A minibinder against dihydroxyacetone kinase subunit L

The starting design was a 70-residue minibinder that set three helices against its target, dihydroxyacetone kinase subunit L from Actinomycetes.

Target sequence: MSSDDVERRIVMGFVDAVEQAHPALTRFDQRSGDGDFGDNLRGGMRAVVHRLDQSEESPLSVLGSVFLDEVGGTSGPLLGLLFTEIAVAVRDRPSVAAAWATGLSAGLRAITRVGEAAPGDRTMIDAIAPAVETLSESSDMSAAAQAAEDGARRTADMRARMGRASYLGDRAKGEPDPGAAGFALFLWAVSSVVDGTTTPAPFI

Starting design: MLSLDESLDWLREQYGEFFQAVLRALMHDEDPVPPDPDEADDPEAVERYREAYEAFREVLRERHRRRMAE

Modelled complex:
Amino acid sequence: MSSDDVERRIVMGFVDAVEQAHPALTRFDQRSGDGDFGDNLRGGMRAVVHRLDQSEESPLSVLGSVFLDEVGGTSGPLLGLLFTEIAVAVRDRPSVAAAWATGLSAGLRAITRVGEAAPGDRTMIDAIAPAVETLSESSDMSAAAQAAEDGARRTADMRARMGRASYLGDRAKGEPDPGAAGFALFLWAVSSVVDGTTTPAPFI
Amino acid sequence: MLSLDESLDWLREQYGEFFQAVLRALMHDEDPVPPDPDEADDPEAVERYREAYEAFREVLRERHRRRMAE
Repeated sequence: MSSDDVERRIVMGFVDAVEQAHPALTRFDQRSGDGDFGDNLRGGMRAVVHRLDQSEESPLSVLGSVFLDEVGGTSGPLLGLLFTEIAVAVRDRPSVAAAWATGLSAGLRAITRVGEAAPGDRTMIDAIAPAVETLSESSDMSAAAQAAEDGARRTADMRARMGRASYLGDRAKGEPDPGAAGFALFLWAVSSVVDGTTTPAPFI
Repeated sequence: MLSLDESLDWLREQYGEFFQAVLRALMHDEDPVPPDPDEADDPEAVERYREAYEAFREVLRERHRRRMAE
């Protein structure tokens, strides 16, 4: 299987996961009626499918360029920045765990420089950072994908702990950060292709 | 050709607090509008925010093209 074929399977797996998770992603982004994350991400996936037929770029490079060109809203540019670093690092080596560790680490550093966020601030970093740590220590893509999912789910607790209104008849649980959930879906798709993971995508 | 840090510094110089507002919005999955209610009702401030957002995206697109060409 060529590197291009591996990358294409990953990107299409992510496309399918985003389509199925759209209701959950929309629910997670419920703030003051601004629940556009699910629609923005789904629109991006549809643009990816179209551009894969038109471009000579590798599938992961297409993912990066589409997010930077066409995915509006809050997380498009940051995910695009991440996908750029991934595409560079895994070029010709998309089945190599060490290449993924390099790319994810580079993306995490770039996003951190842009946003000045730290673990615990309820952002996509809360899914990416534990995935990078797990992958770097273990070379186990399935374990890294699980770490990303667990990190995304923990962001729901961060919201519940920080809200003063939470103890005035408030809801006991928040929802995961949508960007963190989106990253977890991506890394699940990677693990399903690279490690043959057969578990269902999260948040479906 | 500018590094990511140099590009971010350039954006901060060009757009000041509008760029900082863009970064906060992006990191926390918030709408790309000025966070100050008075600025959100000012069409000129909204346009400066939009310009900062688009300039940031263009920096990242140029970086993508450069990185992929390496």

Helix 3 supplied much of the interface. Its F56 and L60 lay on a hydrophobic surface around target P77, while R57, R61 and H64 hydrogen-bonded to the target backbone, and R63 and R67 paired with target E85. Helix 2 placed L26 and M27 against target L78, and the following loop reached target T74 and S75. Helix 1 met target A110, R113 and V114. All structures and changes in binding described here came from computation, not experiment.

1. The E30→F variant was predicted to bind on par with the starting design, which remained the current lead. The loop glutamate only grazed target T74, and phenylalanine did the same, apparently finding no surface against which to bury its ring.

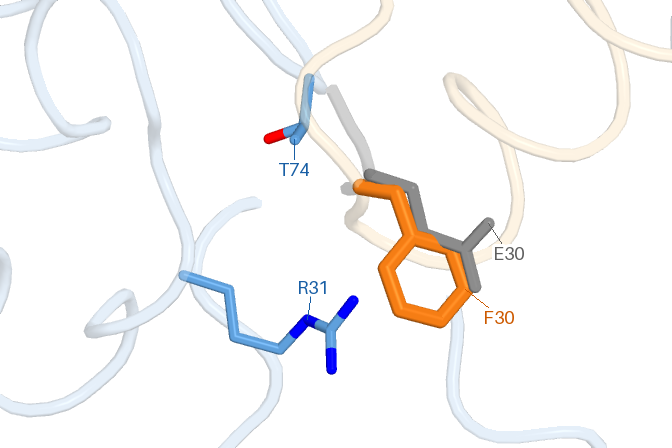
E30→F near target R31 and T74, with the old side chain in gray, the new one in orange and target residues in blue. In every panel, a dashed line is a polar contact in that particular model; the text counts only contacts that most of the models share.

2. When E30→D was modeled, the stability of the complex was essentially unaffected, and the mutation was not kept. Aspartate preserved the charge on a shorter side chain and remained just as marginal to target T74. A new contact between binder P32 and target G73 brought no evident benefit.

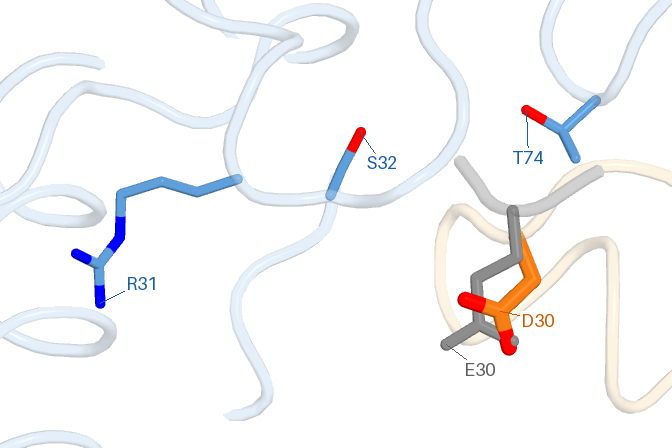
E30→D with target R31, S32 and T74.

3. Variant D29→I showed no appreciable change in computed affinity and was set aside. The loop aspartate had hydrogen-bonded to target T74 and S75, whereas isoleucine merely brushed target T123 and R161. Neighboring binder H28 gained hydrogen bonds to target T74 and D177, which may have offset the loss.

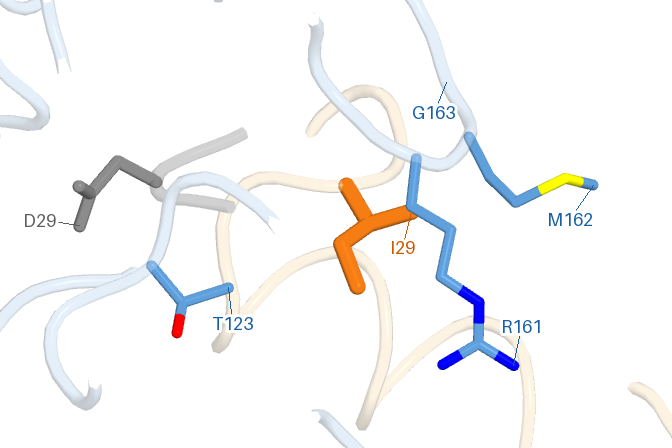
D29→I with target T123, R161, M162 and G163, the old binder superimposed on the new pose.

4. After E30→Q, the binder was expected to hold the target about as tightly as the current lead, which stayed in place. The neutral amide only skimmed target S32 and T74. Neither charge nor size seemed to matter much at this peripheral position.

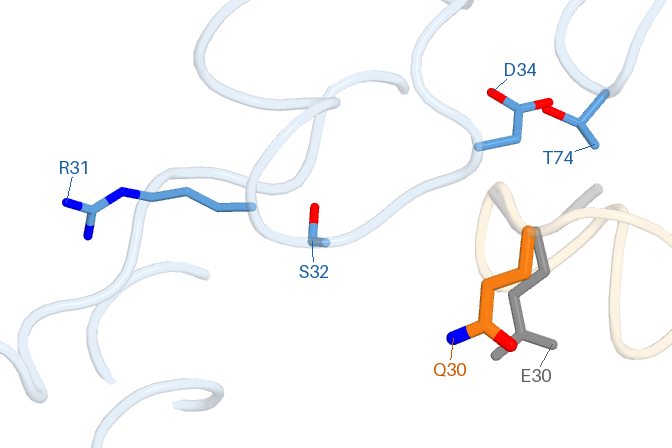
E30→Q beside target R31, S32, D34 and T74.

5. According to the prediction, D29→S made the binder better at holding the target. In place of the aspartate's hydrogen bonds to target T74 and S75, serine formed one with target D177 and rested against target P178. Binder F56 also gained contact with target L78. A small, neutral hydroxyl probably suited the acidic partner, which aspartate would repel and an isoleucine side chain could not hydrogen-bond to. This candidate became the current lead.

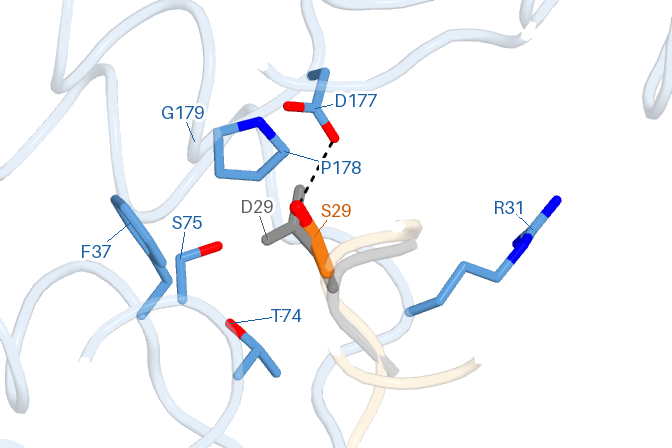
D29→S among target R31, F37, T74, S75, D177, P178 and G179.

6. The L23→A variant was predicted to bind more strongly than the current lead. Both side chains touched target V114 from helix 2, but with alanine present, binder R12 gained a hydrogen bond to the backbone of target R113. Less bulk may have let the helices settle more favorably, although the local contact alone did not explain the gain. The candidate, carrying D29→S and L23→A, became the current lead.

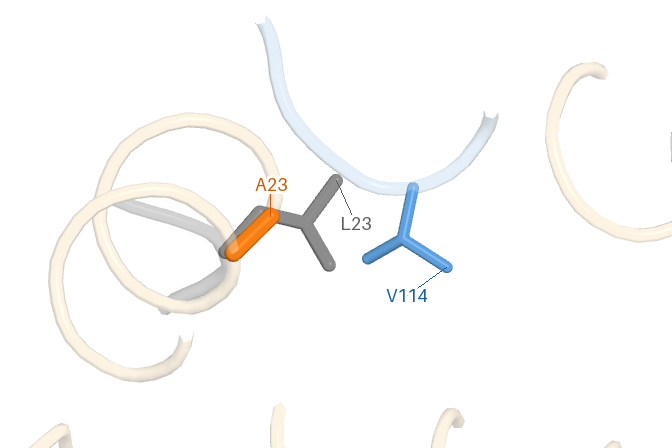
L23→A next to target V114.

7. Modeling R63→E destabilized the complex, and the mutation was dropped. The helix 3 arginine had formed a salt bridge with target E85, and glutamate put a negative charge beside that same carboxylate, presumably turning attraction into repulsion. Binder H64 also lost its hydrogen bond to the backbone of target S61.

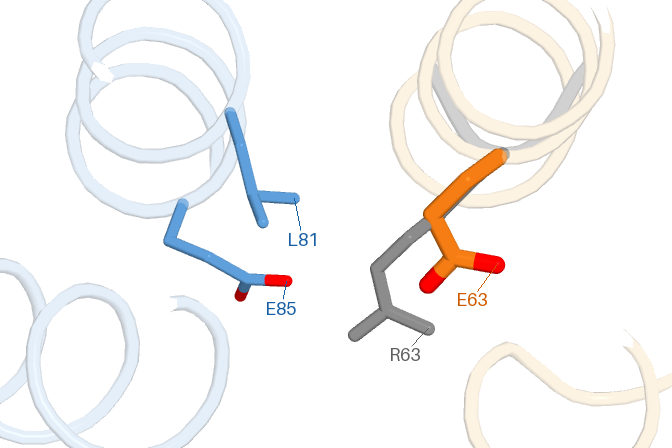
R63→E with target L81 and E85.

8. Variant L60→F, assessed against the target, showed a loss in predicted affinity and was not retained. On helix 3, phenylalanine kept the leucine's contacts with target L68, P77 and L81 and also reached target V114. However, binder F56 parted from target P77, and binder M27 from target L78, suggesting that the larger ring disturbed the surrounding fit.

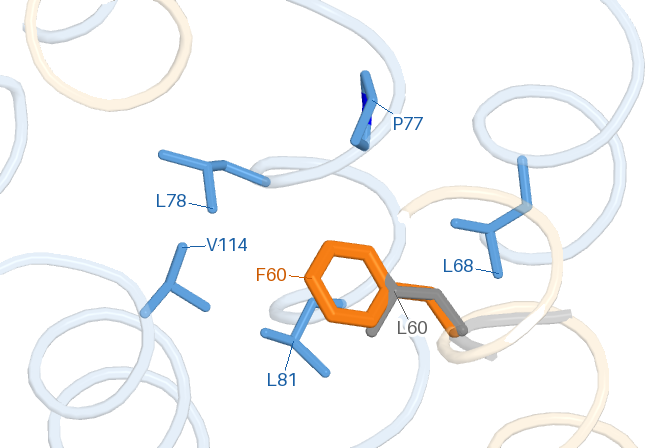
L60→F among target L68, P77, L78, L81 and V114.

9. After S29→K, the modeled binder held the target more loosely than the current lead did, so serine stayed. Serine had hydrogen-bonded to target D177 and the backbone of target G179 while touching target P178. Lysine lay against target F37 and T74 instead. Despite a charge complementary to the target aspartate, it was probably too long for this small polar site.

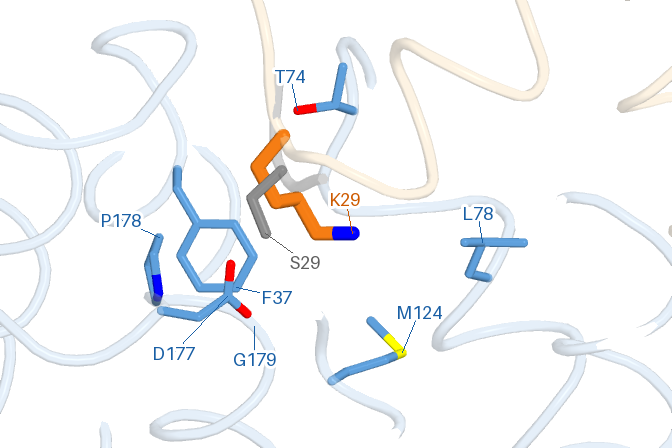
S29→K with target F37, T74, L78, M124, D177, P178 and G179.

10. The prediction indicated that M27→E made the binder worse at holding the target, and it was discarded. From helix 2, methionine had nestled among target L78, I111, G115, T123 and I125. Glutamate hydrogen-bonded to the backbone of target G115, E116 and A117 but gave up target I111, T123 and I125. The new bonds likely failed to repay the lost packing and the cost of withdrawing a charge from water.

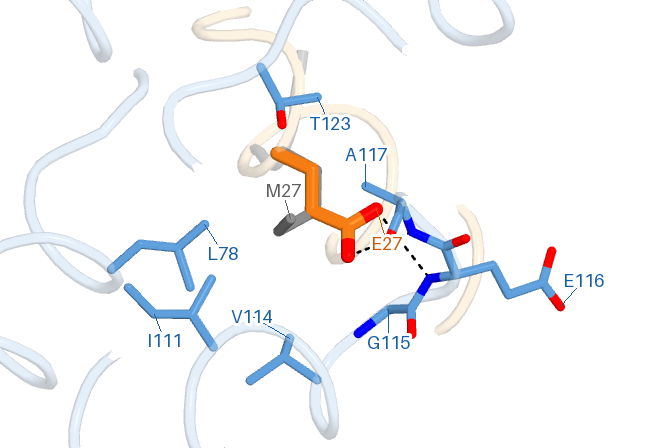
M27→E among target L78, I111, V114, G115, E116, A117 and T123.

11. The R61→E variant was expected to bind far more weakly than the current lead and was rejected. The helix 3 arginine had lain against target L68 and D69, hydrogen-bonding to the backbone of the former. The variant could not be placed reliably on the target, so its contacts were unknown. Loss of that bond and repulsion from target D69 were plausible causes.

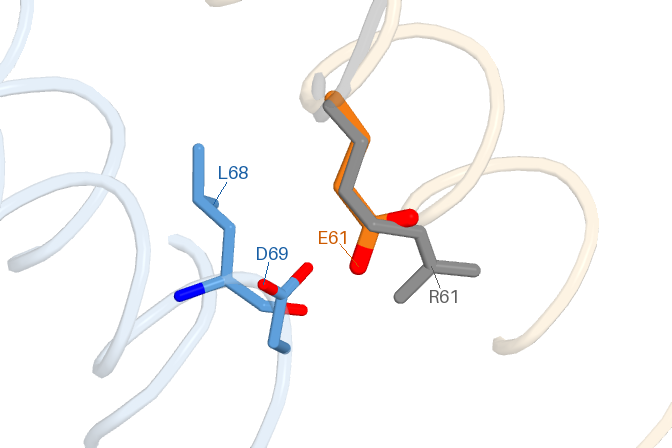
R61→E with target L68 and D69, the variant superimposed on the earlier design's pose.

12. When D5→Q was modeled, the complex was about as stable as before, and the current lead stood. The helix 1 aspartate had formed a salt bridge with target R113, which glutamine scarcely reached. That ion pair apparently contributed little, as is common when water competes for both charges.

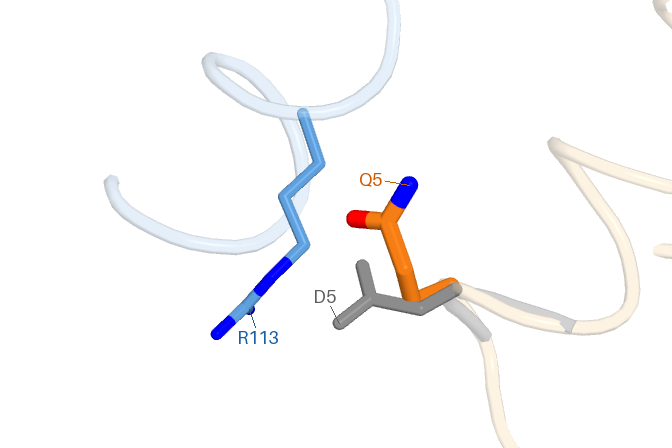
D5→Q beside target R113.

13. Variant R12→N gave roughly unchanged computed affinity and was not adopted. The arginine's hydrogen bond from helix 1 to the backbone of target R113 disappeared, and asparagine found no lasting partner. Either that bond was dispensable, or a new one from binder H28 to the backbone of target M162 compensated.

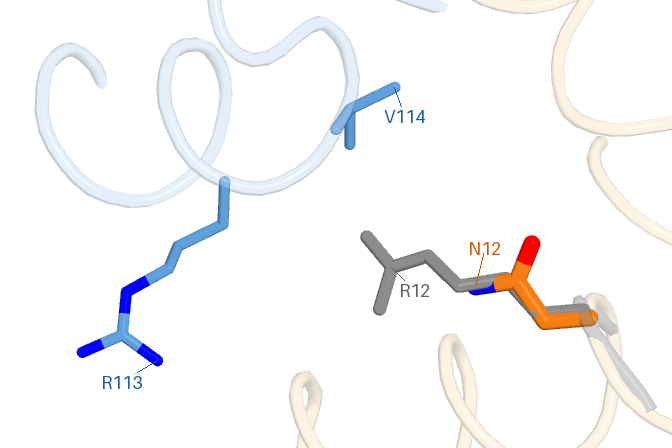
R12→N with target R113 and V114.

14. After L4→M, the binder was predicted to grip the target less tightly than the current lead, so leucine was kept. This helix 1 position exchanged contact with target A110 for target L81, and binder R67 lost a backbone hydrogen bond to target R91. Branched leucine may have seated the helix better than the more flexible methionine.

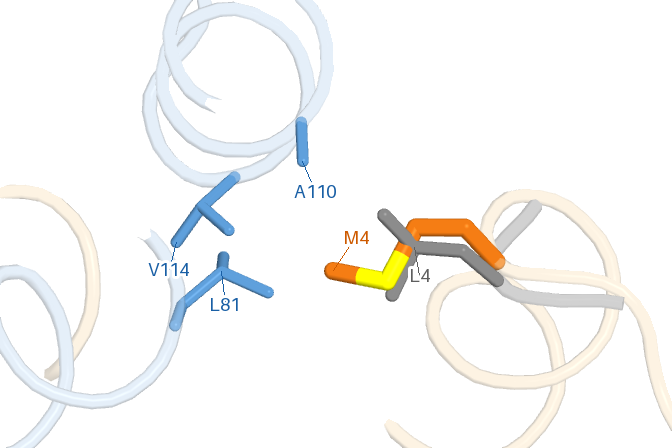
L4→M near target L81, A110 and V114.

15. According to the prediction, R63→F weakened the binder's hold on the target, and the candidate was dropped. The ring lay against target L81, T84 and E85, but the arginine's salt bridge was gone, as were hydrogen bonds from binder R57 and H64 to the backbone of target V71 and S61, respectively. Added packing seemed a poor substitute for the charge pair.

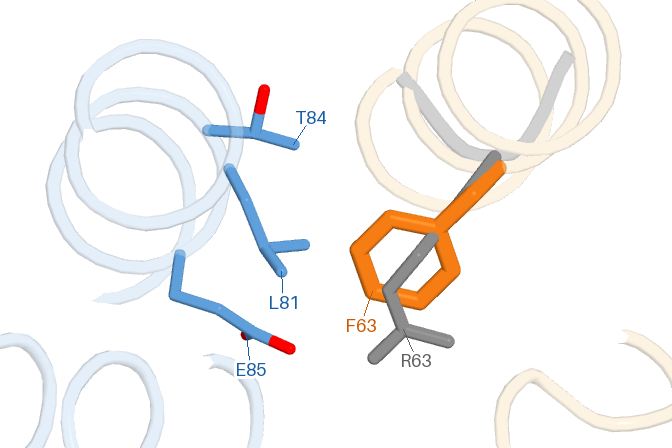
R63→F with target L81, T84 and E85.

16. The R63→I variant was predicted to bind more weakly than the current lead and was not carried forward. Isoleucine lost the salt bridge to target E85 and made no persistent contact of its own. Acidic, aromatic and aliphatic replacements had all fallen short, pointing to positive charge as the useful feature here.

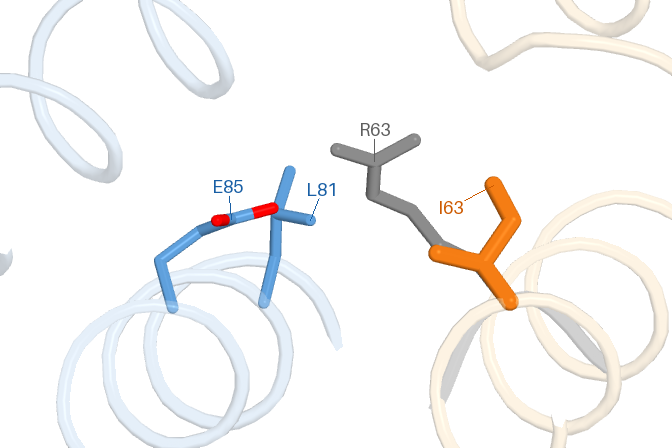
R63→I beside target L81 and E85.

17. Modeling E70→P left the stability of the complex about the same, and the current lead was unchanged. The binder's C-terminal glutamate had only glancing contact with target R91, and proline had no steady contact at all. This end of the chain probably had little to lose.

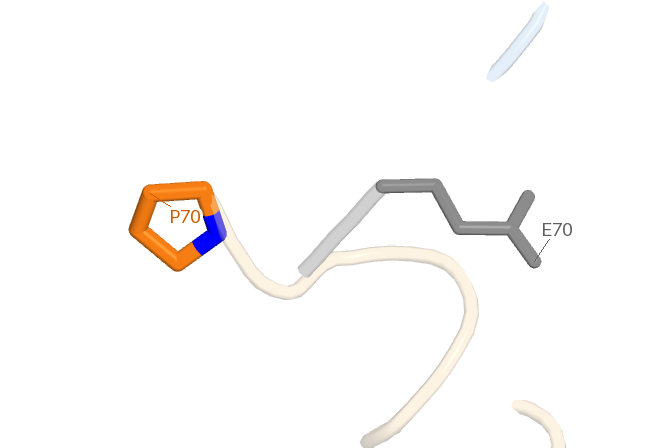
E70→P, with the old binder superimposed on the new pose and no target residue near enough to draw.

18. Variant F56→Y showed a large loss in predicted affinity and was rejected. On helix 3, phenylalanine had spanned target P77, L78 and V114, of which tyrosine retained only the last. Binder A23 also separated from target V114, and binder S29 lost its hydrogen bond to target D177. The added hydroxyl was probably hard to accommodate on this nonpolar surface and shifted the wider interface.

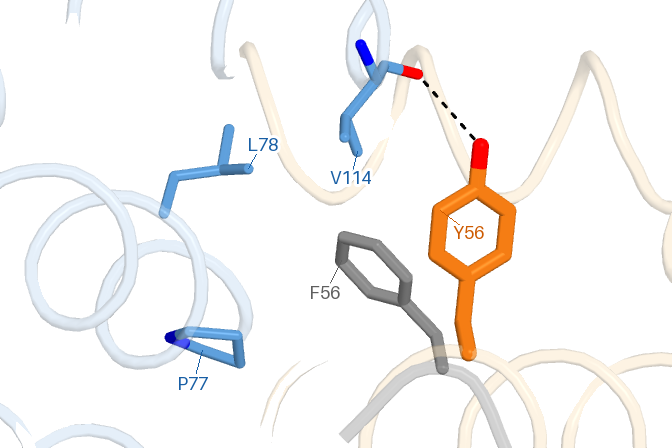
F56→Y with target P77, L78 and V114.

The best design overall was candidate 6, which carried D29→S and L23→A. It was predicted to bind better than the starting design, and its interface was modeled with confidence.

Final design: MLSLDESLDWLREQYGEFFQAVARALMHSEDPVPPDPDEADDPEAVERYREAYEAFREVLRERHRRRMAE

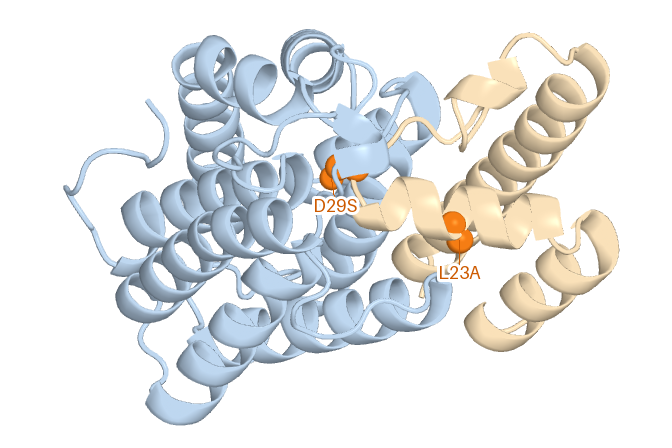
The final complex, with the target in pale blue, the binder in pale orange and the side chains changed by D29→S and L23→A as orange spheres.

The predictions favored a closely fitted nonpolar center, with binder M27, F56 and L60 covering the surface around target P77, L78, L81 and V114. They argued against an acid at binder position 27, a larger ring at 60 and especially an added hydroxyl at 56. Alanine was preferred to leucine at 23, and leucine to methionine at 4. In the loop, position 29 did best with serine, a small hydrogen-bonding side chain that engaged target D177.

Along helix 3, the predictions favored arginine at binder positions 61 and 63, facing target D69 and E85. Binder positions 5, 12, 30 and 70 tolerated the mutations tried without gaining from them. The favored binder thus combined snug hydrophobic packing, small residues at 23 and 29, and positive charges opposite those two target acids, with charge reversal to be avoided above all at 61.